Antibody recognition of a charged helical surface on a halobacterial DUF3194 protein

A surface rich in charged side chains poses a chemical problem: water already solvates it well, and a binder must compensate for each polar group it buries. The site considered here, on the DUF3194 domain-containing protein from Halobacteria, mixed glutamates, arginines and lysine with small and hydrophobic residues, spread over helices and an adjoining loop. The binder was an antibody Fv. Every structure and binding effect described here was predicted by computation, not measured.

Target sequence: MPTDDEVVATASEAAEGMIFSRYKRSAVRDLDITVGFEDGILDIDIYLNPPDDADPDPEAVVEEAIQAAESAVDELFADE

Starting Fv: VH: QVQLQESGPGLVKPSETLSLTCTVSGFSVKYFNWHWVRQAPGKGLEWLGVILVEGKTYYNTPFTSRLTISVDTSKNQFSLKLSSVTAADTAVYYCARELSTVLDHWGQGTLVTVSS VL: EIVLTQSPDFQSVTPKEKVTITCRASQSVENLLHWYQQKPDQSPKLLIKHASTLESGIPSRFSGSGSGTDFTLTINSLEAEDAATYYCQQDYGFTLTFGQGTKLEIK

The predicted pose of the binder on its target:
């Protein structure tokens, strides 16, 4: 059984990994990923301050990061 | 726990292709960027390249014509191929995970000797 | 390419002394400078990330400082197990470079 801390770390790390696969670190002015896991509900909030004229689109990257975090957590429970 | 383990032949003949695999346990390869780094005997660390989550690669300039890094998500592995090797490619090869732009987990390293 | 130059290349040190290692970048890398320790016959181990943040599990005698082009790793009271080679590493873009290394040996 994954612990709450394992779930939070898994989600946060997967989201962060996706973001830095799309943007180099020096291009991101600010990034804040907040993950909560309570009563089996995963809650992810991402604040991303990207470069001017960002490509790829920052809203799309945030959505990809959320999807990656959710998928990683689903896999964590499926390996049970 | 998270573990990375390099595997492959320890001896490769000159002009042939060096092929190594990094097996990852403890989390999925598909969510992270993965690096190869090598170290010639008695020398410093030399970054070889990275494969990003969606498969894009960046290689250190001297290796762009010879290096291929790939991922096999079904086996939870990523791999290195270095073609046309010479004695100068003799080194310990490390695989590593990138998290928060740092290399936070490293394999134990595997020595590859290029010799006739 | 961003070149990282460490100083000194080698230092013979006495336990309990304060040790300072420097890393200079050929252009600003902001705080995207990290320090690794490599003991003989072992893989590198992350010590300090983003110039000054201590990695979990690393003793508090290690500290890092600097930004831009000039960075310092400090070992406040050297222990025998700290005999190792230390590398700085930058990741300002998608490509990485390492410094040439600083080897610490115990007198």
């Amino acid at each position: 059984m994954p612990t709450d801390d394992e779930v939070v770390a898994t989600a946060s790390e997967a989201a962060e990994g996706m973001i830095f696969s799309r943007y180099k670190r020096s291009a991101v002015r600010d990034l804040d990923i907040t993950v909560g896991f309570e009563d089996g509900i995963l809650d992810i909030d991402i604040y991303l301050n990207p470069p001017d004229d960002a490509d790829p689109d920052p809203e799309a990257v945030v959505e990809e990061a959320i999807q990656a975090a959710e998928s990683a957590v689903d896999e964590l429970f499926a390996d049970e | 726990q998270v573990q990375l383990q390099e595997s492959g032949p320890g001896l490769v003949k000159p002009s042939e292709t060096l092929s190594l695999t990094c097996t990852v346990s403890g989390f999925s390869v598909k969510y992270f960027n993965w690096h190869w780094v090598r170290q010639a005997p008695g020398k410093g660390l030399e970054w070889l390249g990275v494969i990003l989550v969606e498969g894009k690669t960046y290689y250190n300039t001297p290796f762009t014509s010879r290096l291929t890094i790939s991922v096999d998500t079904s086996k939870n592995q990523f791999s290195l191929k270095l073609s046309s090797v010479t004695a100068a490619d003799t080194a310990v090869y490390y695989c590593a995970r990138e998290l928060s732009t740092v290399l936070d987990h490293w394999g134990q390293g595997t020595l590859v000797t290029v010799s006739s | 390419e961003i070149v990282l130059t460490q100083s000194p290349d080698f230092q013979s040190v006495t336990p309990k002394e304060k040790v300072t290692i420097t890393c200079r970048a050929s252009q600003s890398v902001e705080n995207l400078l990290h320090w690794y320790q490599q003991k003989p016959d072992q893989s590198p181990k992350l010590l300090i990330k983003h110039a000054s943040t201590l990695e979990s599990g690393i003793p508090s005698r290690f500290s890092g400082s600097g930004s831009g082009t000039d960075f310092t790793l400090t070992i406040n009271s050297l222990e025998a197990e700290d005999a190792a080679t230390y590398y700085c590493q930058q990741d300002y873009g998608f490509t990485l470079t390492f410094g040439q290394g600083t080897k610490l040996e115990i007198k």

Residues were numbered sequentially along each chain, without an antibody numbering scheme, and those labelled heavy or light belong to the antibody. In the starting model, the heavy chain covered the helical surface, while the light chain met the target from Tyr23 to Ser26. Each mutant carried a single change and was compared with the current lead, the best design up to that point.

1. Light p.Leu32Gln, in CDR-H1's light-chain counterpart CDR-L1, left predicted affinity essentially unchanged. Leucine had rested against target Arg25 and Ser26, whereas glutamine reached only Ser26. Elsewhere, target Arg25 gained a salt bridge with heavy Glu98 and contact with light Asp91, and light Tyr92 added a main-chain hydrogen bond to target Ser26. These gains may have offset the loss. The starting design remained the current lead.

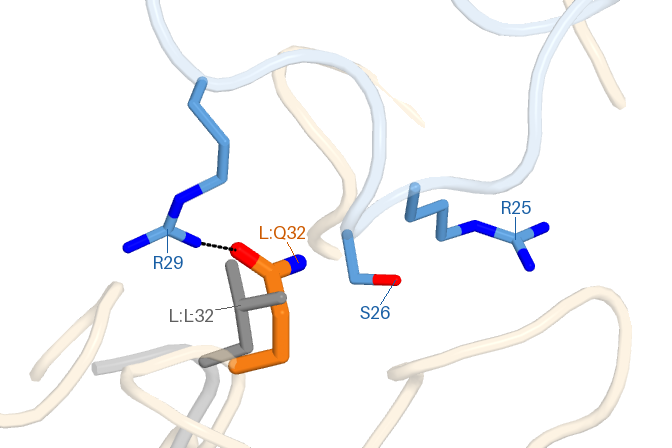
Light p.Leu32Gln, with the old side chain in gray, the new one in orange, and target Arg25, Ser26 and Arg29 in blue. In every panel, a dashed line is a polar contact in that particular model; the description keeps to bonds found in a majority of the models.

2. Light p.Leu32Ile was predicted to destabilize the complex severely. No reliable binding geometry emerged, so the fate of the contacts with target Arg25 and Ser26 could not be read. Since polar glutamine had been tolerated, shape was a likelier cause than polarity: isoleucine branches at the beta carbon, close to the backbone, whereas leucine and glutamine do not.

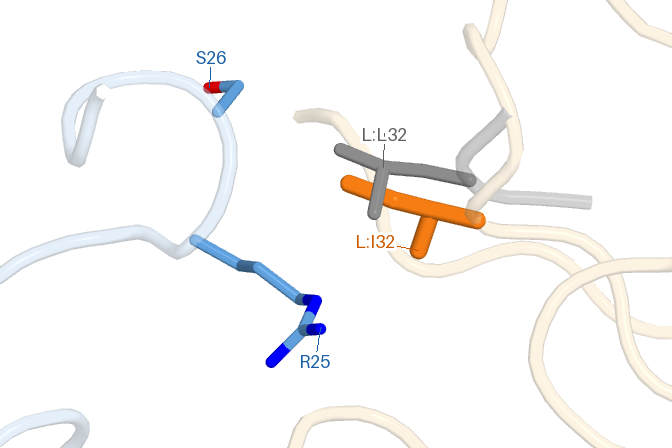
Light p.Leu32Ile beside target Arg25 and Ser26.

3. With heavy p.Tyr31Gly, in CDR-H1, predicted affinity decreased sharply. The tyrosine had lain across target Ala14, Ala68, Ser71, Ala72 and Glu75, hydrogen bonding to Glu75 and the Ala72 backbone. The mutant could not be placed on the target with confidence. Small helical residues leave room for a broad ring, and glycine presumably surrendered that fit while making the loop more flexible.

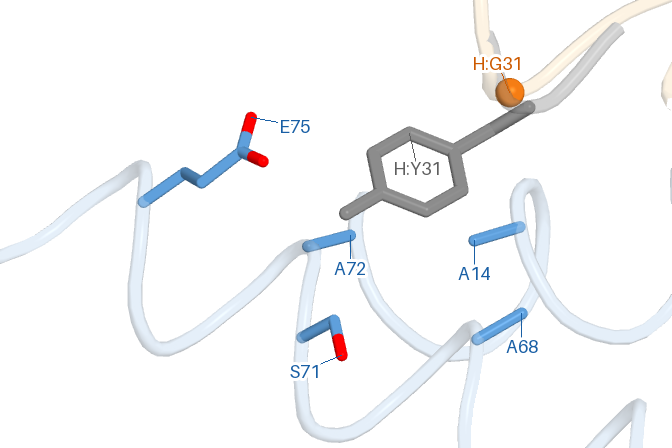
Heavy p.Tyr31Gly laid onto the earlier design's pose, with target Ala14, Ala68, Ser71, Ala72 and Glu75.

4. Heavy p.Leu52Gln, in CDR-H2, decreased predicted affinity. Leucine had packed against target Ser21, which glutamine only grazed. A new contact between heavy Leu99 and target Glu16 was evidently insufficient compensation. The flexible amide probably made a poorer cover for this spot than a compact hydrocarbon.

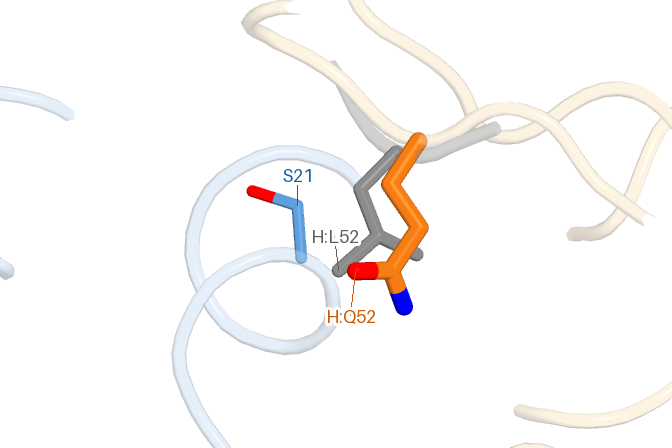
Heavy p.Leu52Gln next to target Ser21.

5. Heavy p.Leu52Asn brought a large decrease in predicted affinity. Asparagine kept contact with target Ser21 and even hydrogen bonded to its backbone, but heavy Asn33 lost its bond to the backbone of target Phe20. That exchange alone hardly explained the size of the effect. Both amides fared worse than leucine, suggesting that a polar group here cost more to desolvate than it returned.

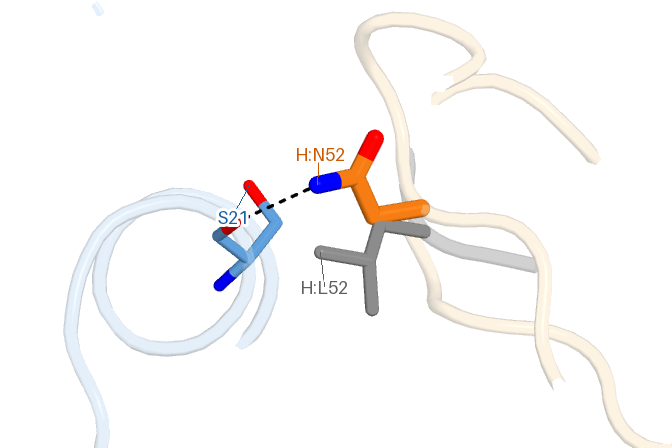
Heavy p.Leu52Asn with target Ser21.

6. Light p.Gly93Thr, in CDR-L3, was predicted to be neutral for the complex and was not retained. Glycine had only brushed target Lys24, and threonine made no persistent contact with the target. In this background, the position appeared to contribute little directly.

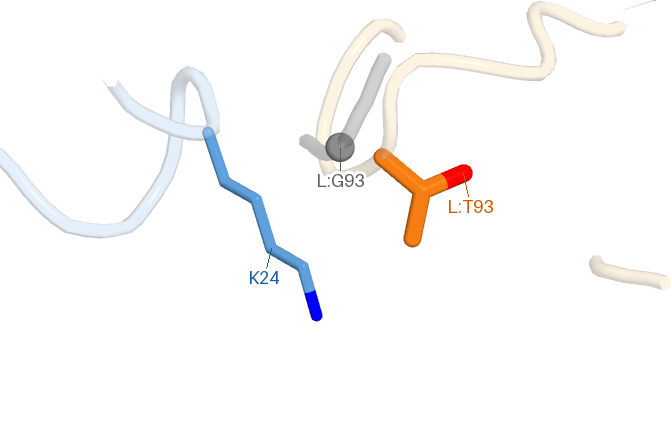
Light p.Gly93Thr near target Lys24.

7. Heavy p.Glu54Arg, in CDR-H2, was predicted to destabilize the complex greatly. Glutamate had lain against target Arg22 and formed a salt bridge with it. The mutant yielded no trustworthy model of the complex, but the charge reversal would have set arginine opposite arginine, making repulsion a plausible cause.

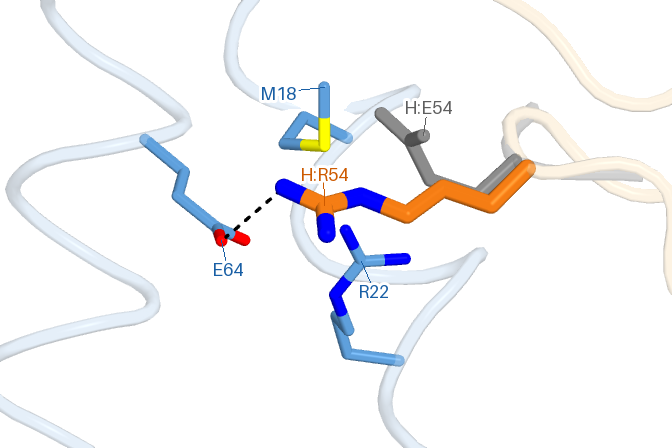
Heavy p.Glu54Arg with target Met18, Arg22 and Glu64.

8. After light p.Tyr92Asn, in CDR-L3, predicted affinity decreased. Tyrosine had leaned on target Ser26 and hydrogen bonded to it through its own backbone. Asparagine held neither interaction, although light Phe94 gained contact with target Ser21. The loss of a main-chain bond upon a side-chain change suggested that the ring helped to position the loop.

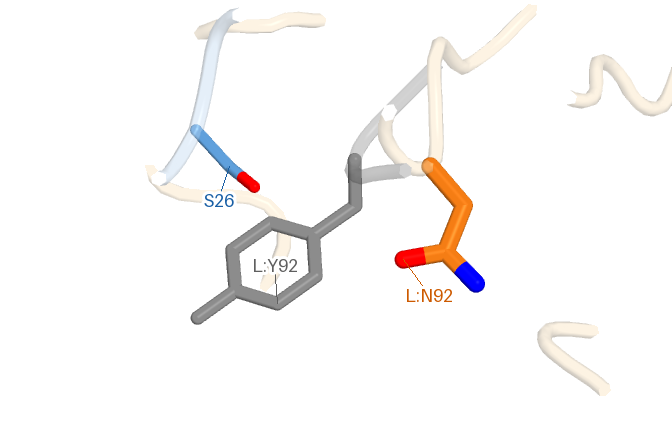
Light p.Tyr92Asn beside target Ser26.

9. Light p.Asp91Ser, in CDR-L3, increased predicted affinity, and this mutant became the current lead. Both residues made only glancing contact with target Arg25. The gains appeared in CDR-H1, where heavy Tyr31 formed a main-chain hydrogen bond with target Met18 and heavy Phe32 met target Ala14 and Gly17. Removing a carboxylate that lacked a firm partner on the target may have let the Fv seat more closely.

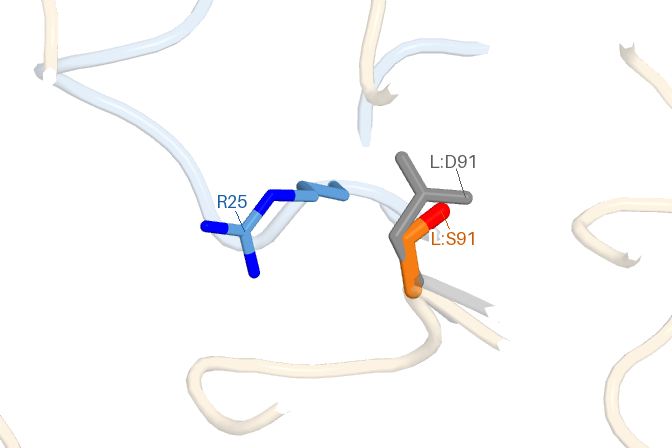
Light p.Asp91Ser near target Arg25.

10. Light p.Ser91Trp caused a steep decrease in predicted affinity. Serine had been just within reach of target Arg25, and with tryptophan no dependable bound arrangement was found. The indole was probably too bulky for the space. Together with the aspartate result, this pointed to a preference for a small, neutral residue.

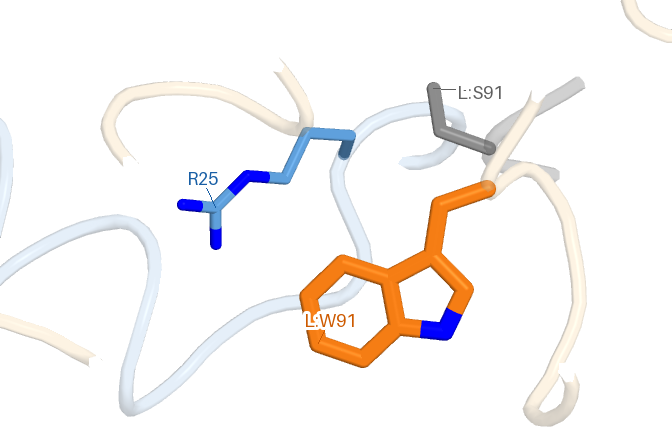
Light p.Ser91Trp with target Arg25.

11. Heavy p.Leu99Ile, in CDR-H3, was predicted to destabilize the complex. In the current lead, leucine touched target Glu13 and Glu16, but isoleucine kept only Glu13. Also lost were the bond from heavy Tyr31 to target Met18 and the packing of heavy Phe32 and Glu98 against target Gly17 and Arg25, respectively. A new hydrogen bond from heavy Glu54 to target Ser21 did not restore the balance. Moving the branch point seemed to disturb the fit well beyond this residue.

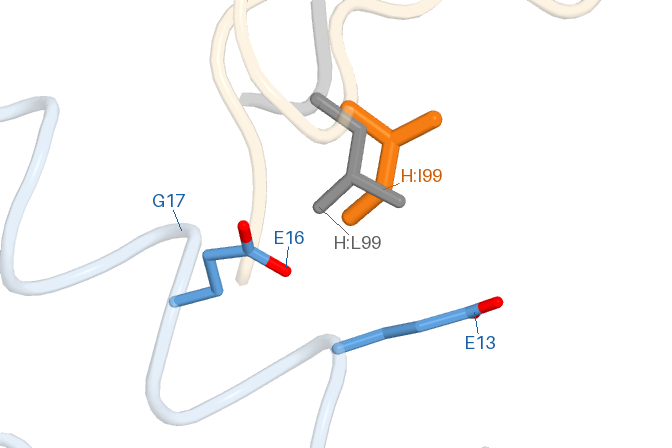
Heavy p.Leu99Ile with target Glu13, Glu16 and Gly17.

12. Heavy p.Phe32Tyr, in CDR-H1, was predicted to stabilize the complex and joined light Ser91 in the current lead. Phenylalanine had contacted target Glu13, Ala14 and Gly17. Tyrosine kept only Glu13 but added a hydrogen bond to it. Heavy Ser100 gained a backbone bond to target Glu16, and heavy Val53 shifted from target Met18 to Gly17. Meanwhile, heavy Tyr31 lost its bond to target Met18, and heavy Asn33 its packing against target Ser21. Pairing a phenolic hydroxyl with a carboxylate plausibly tipped the exchange.

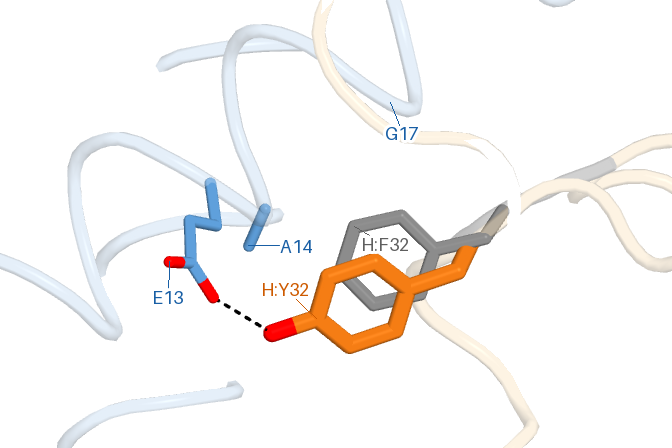
Heavy p.Phe32Tyr with target Glu13, Ala14 and Gly17.

13. With light p.Gly93Asp, predicted affinity decreased. In the current lead, the glycine backbone hydrogen bonded to target Arg25. Aspartate traded this for a salt bridge with target Lys24, while heavy Asn33 regained its bond to the target Phe20 backbone. An exposed ion pair may have been worth less than the main-chain bond it displaced. The tolerated threonine had been uncharged, and was tested when that bond was absent.

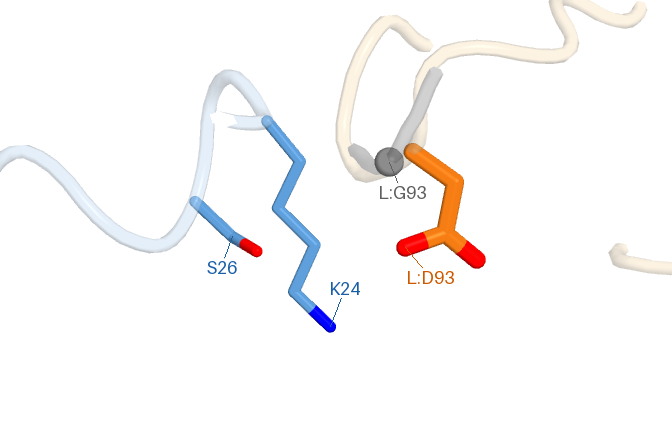
Light p.Gly93Asp beside target Lys24 and Ser26.

14. Heavy p.Ser100Gln, in CDR-H3, made no appreciable difference to predicted affinity, and serine was kept. Serine had bonded to target Glu16 through both its hydroxyl and its backbone. Glutamine preserved only the backbone bond, which implied that the hydroxyl added little.

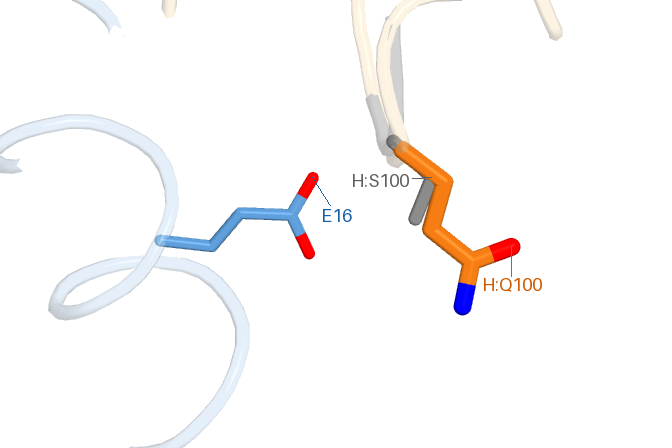
Heavy p.Ser100Gln next to target Glu16.

15. Heavy p.Trp34Leu, in CDR-H1, increased predicted affinity and was carried into the current lead. Neither residue made lasting contact with the target. Neighbouring heavy Asn33 recovered its hydrogen bond to the target Phe20 backbone, while heavy Glu54 lost its salt bridge with target Arg22. A smaller supporting residue may have let the loop settle differently, although the contacts did not establish a cause.

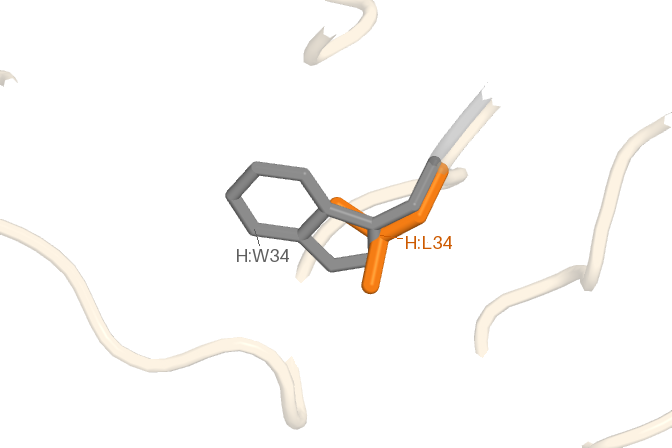
Heavy p.Trp34Leu, with no target residue close enough to be drawn.

16. Heavy p.Ser100Arg was predicted neither to stabilize nor to destabilize the complex appreciably, and the current lead stood. Like glutamine, arginine retained the backbone bond to target Glu16 and lost the side-chain bond. It formed no salt bridge despite the nearby carboxylate, reinforcing the inference that this position worked through its main chain.

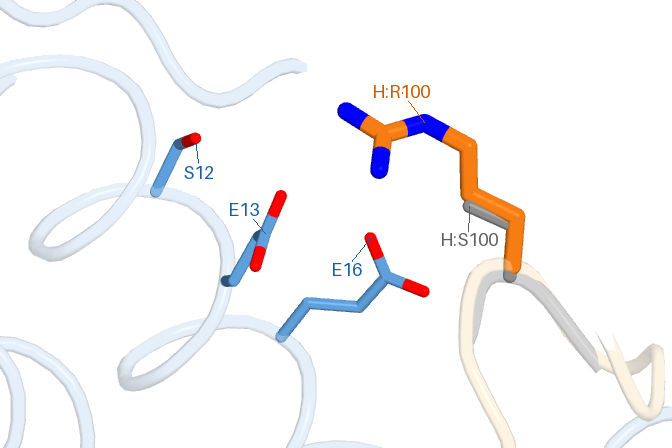
Heavy p.Ser100Arg with target Ser12, Glu13 and Glu16.

17. After light p.Glu30Pro, in CDR-L1, predicted affinity held roughly steady, and the change was not adopted. Glutamate had formed a salt bridge with target Arg29, whereas proline did not engage the target. The ion pair probably offered little net benefit in competition with water.

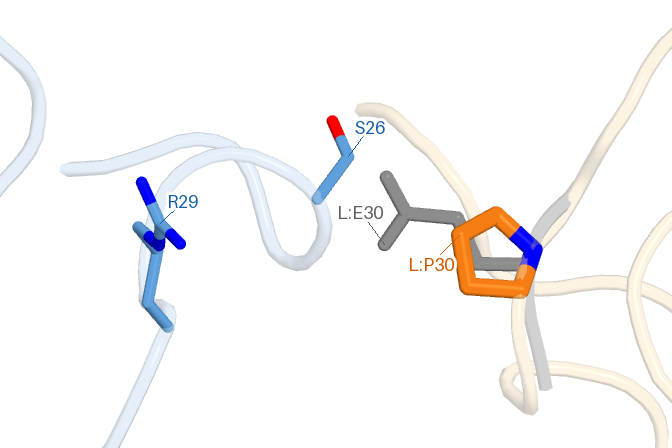
Light p.Glu30Pro near target Ser26 and Arg29.

18. Heavy p.Leu99Tyr decreased predicted affinity. Leucine in the current lead contacted only target Glu13, and tyrosine reached both Glu13 and Glu16, so the contacts did not account for the result. Taken with isoleucine, it suggested a space suited to leucine that accepted neither beta branching nor a large ring without cost.

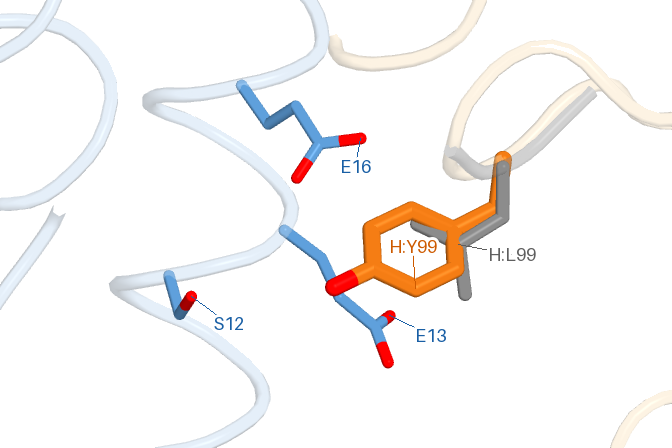
Heavy p.Leu99Tyr with target Ser12, Glu13 and Glu16.

The best design overall was mutant 15, which combined light p.Asp91Ser, heavy p.Phe32Tyr and heavy p.Trp34Leu. Its predicted affinity was far greater than that of the starting Fv, and its interface was modelled with confidence.

Final Fv: VH: QVQLQESGPGLVKPSETLSLTCTVSGFSVKYYNLHWVRQAPGKGLEWLGVILVEGKTYYNTPFTSRLTISVDTSKNQFSLKLSSVTAADTAVYYCARELSTVLDHWGQGTLVTVSS VL: EIVLTQSPDFQSVTPKEKVTITCRASQSVENLLHWYQQKPDQSPKLLIKHASTLESGIPSRFSGSGSGTDFTLTINSLEAEDAATYYCQQSYGFTLTFGQGTKLEIK

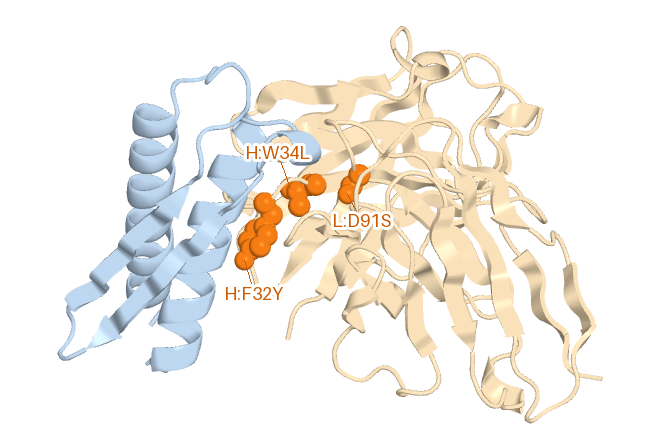
The whole final complex, with the target in pale blue, the binder in pale orange and the side chains that differ from the start as orange spheres.

Against the target's helices, the predictions favored tyrosines in CDR-H1: heavy Tyr31 spread over the alanine-rich patch beside target Glu75, and heavy Tyr32 hydrogen bonded to target Glu13. They preferred leucine at heavy 52, against target Ser21, and at heavy 99, against target Glu13. Around target Arg25 and Ser26, they favored tyrosine at light 92, a small neutral residue at light 91, and a side chain without beta branching at light 32. Behind the interface, leucine served better than tryptophan at heavy 34. The final model also paired heavy Lys30, Arg97 and Glu98 with target Glu75, Glu13 and Arg25, respectively, and set heavy Thr101 against target Phe20 and light Phe94 against target Tyr23, but those antibody positions were never varied.

The predictions argued against removing the rings at heavy 31 or light 92, and against amides at heavy 52, isoleucine or tyrosine at heavy 99, bulk at light 91, aspartate at light 91 or 93, and arginine at heavy 54 opposite target Arg22. Heavy 100 and light 30 tolerated the replacements tried. Despite the many charges on this surface, salt bridges were a poor guide to predicted affinity, which appeared to depend more on side-chain shape and well-placed hydrogen bonds.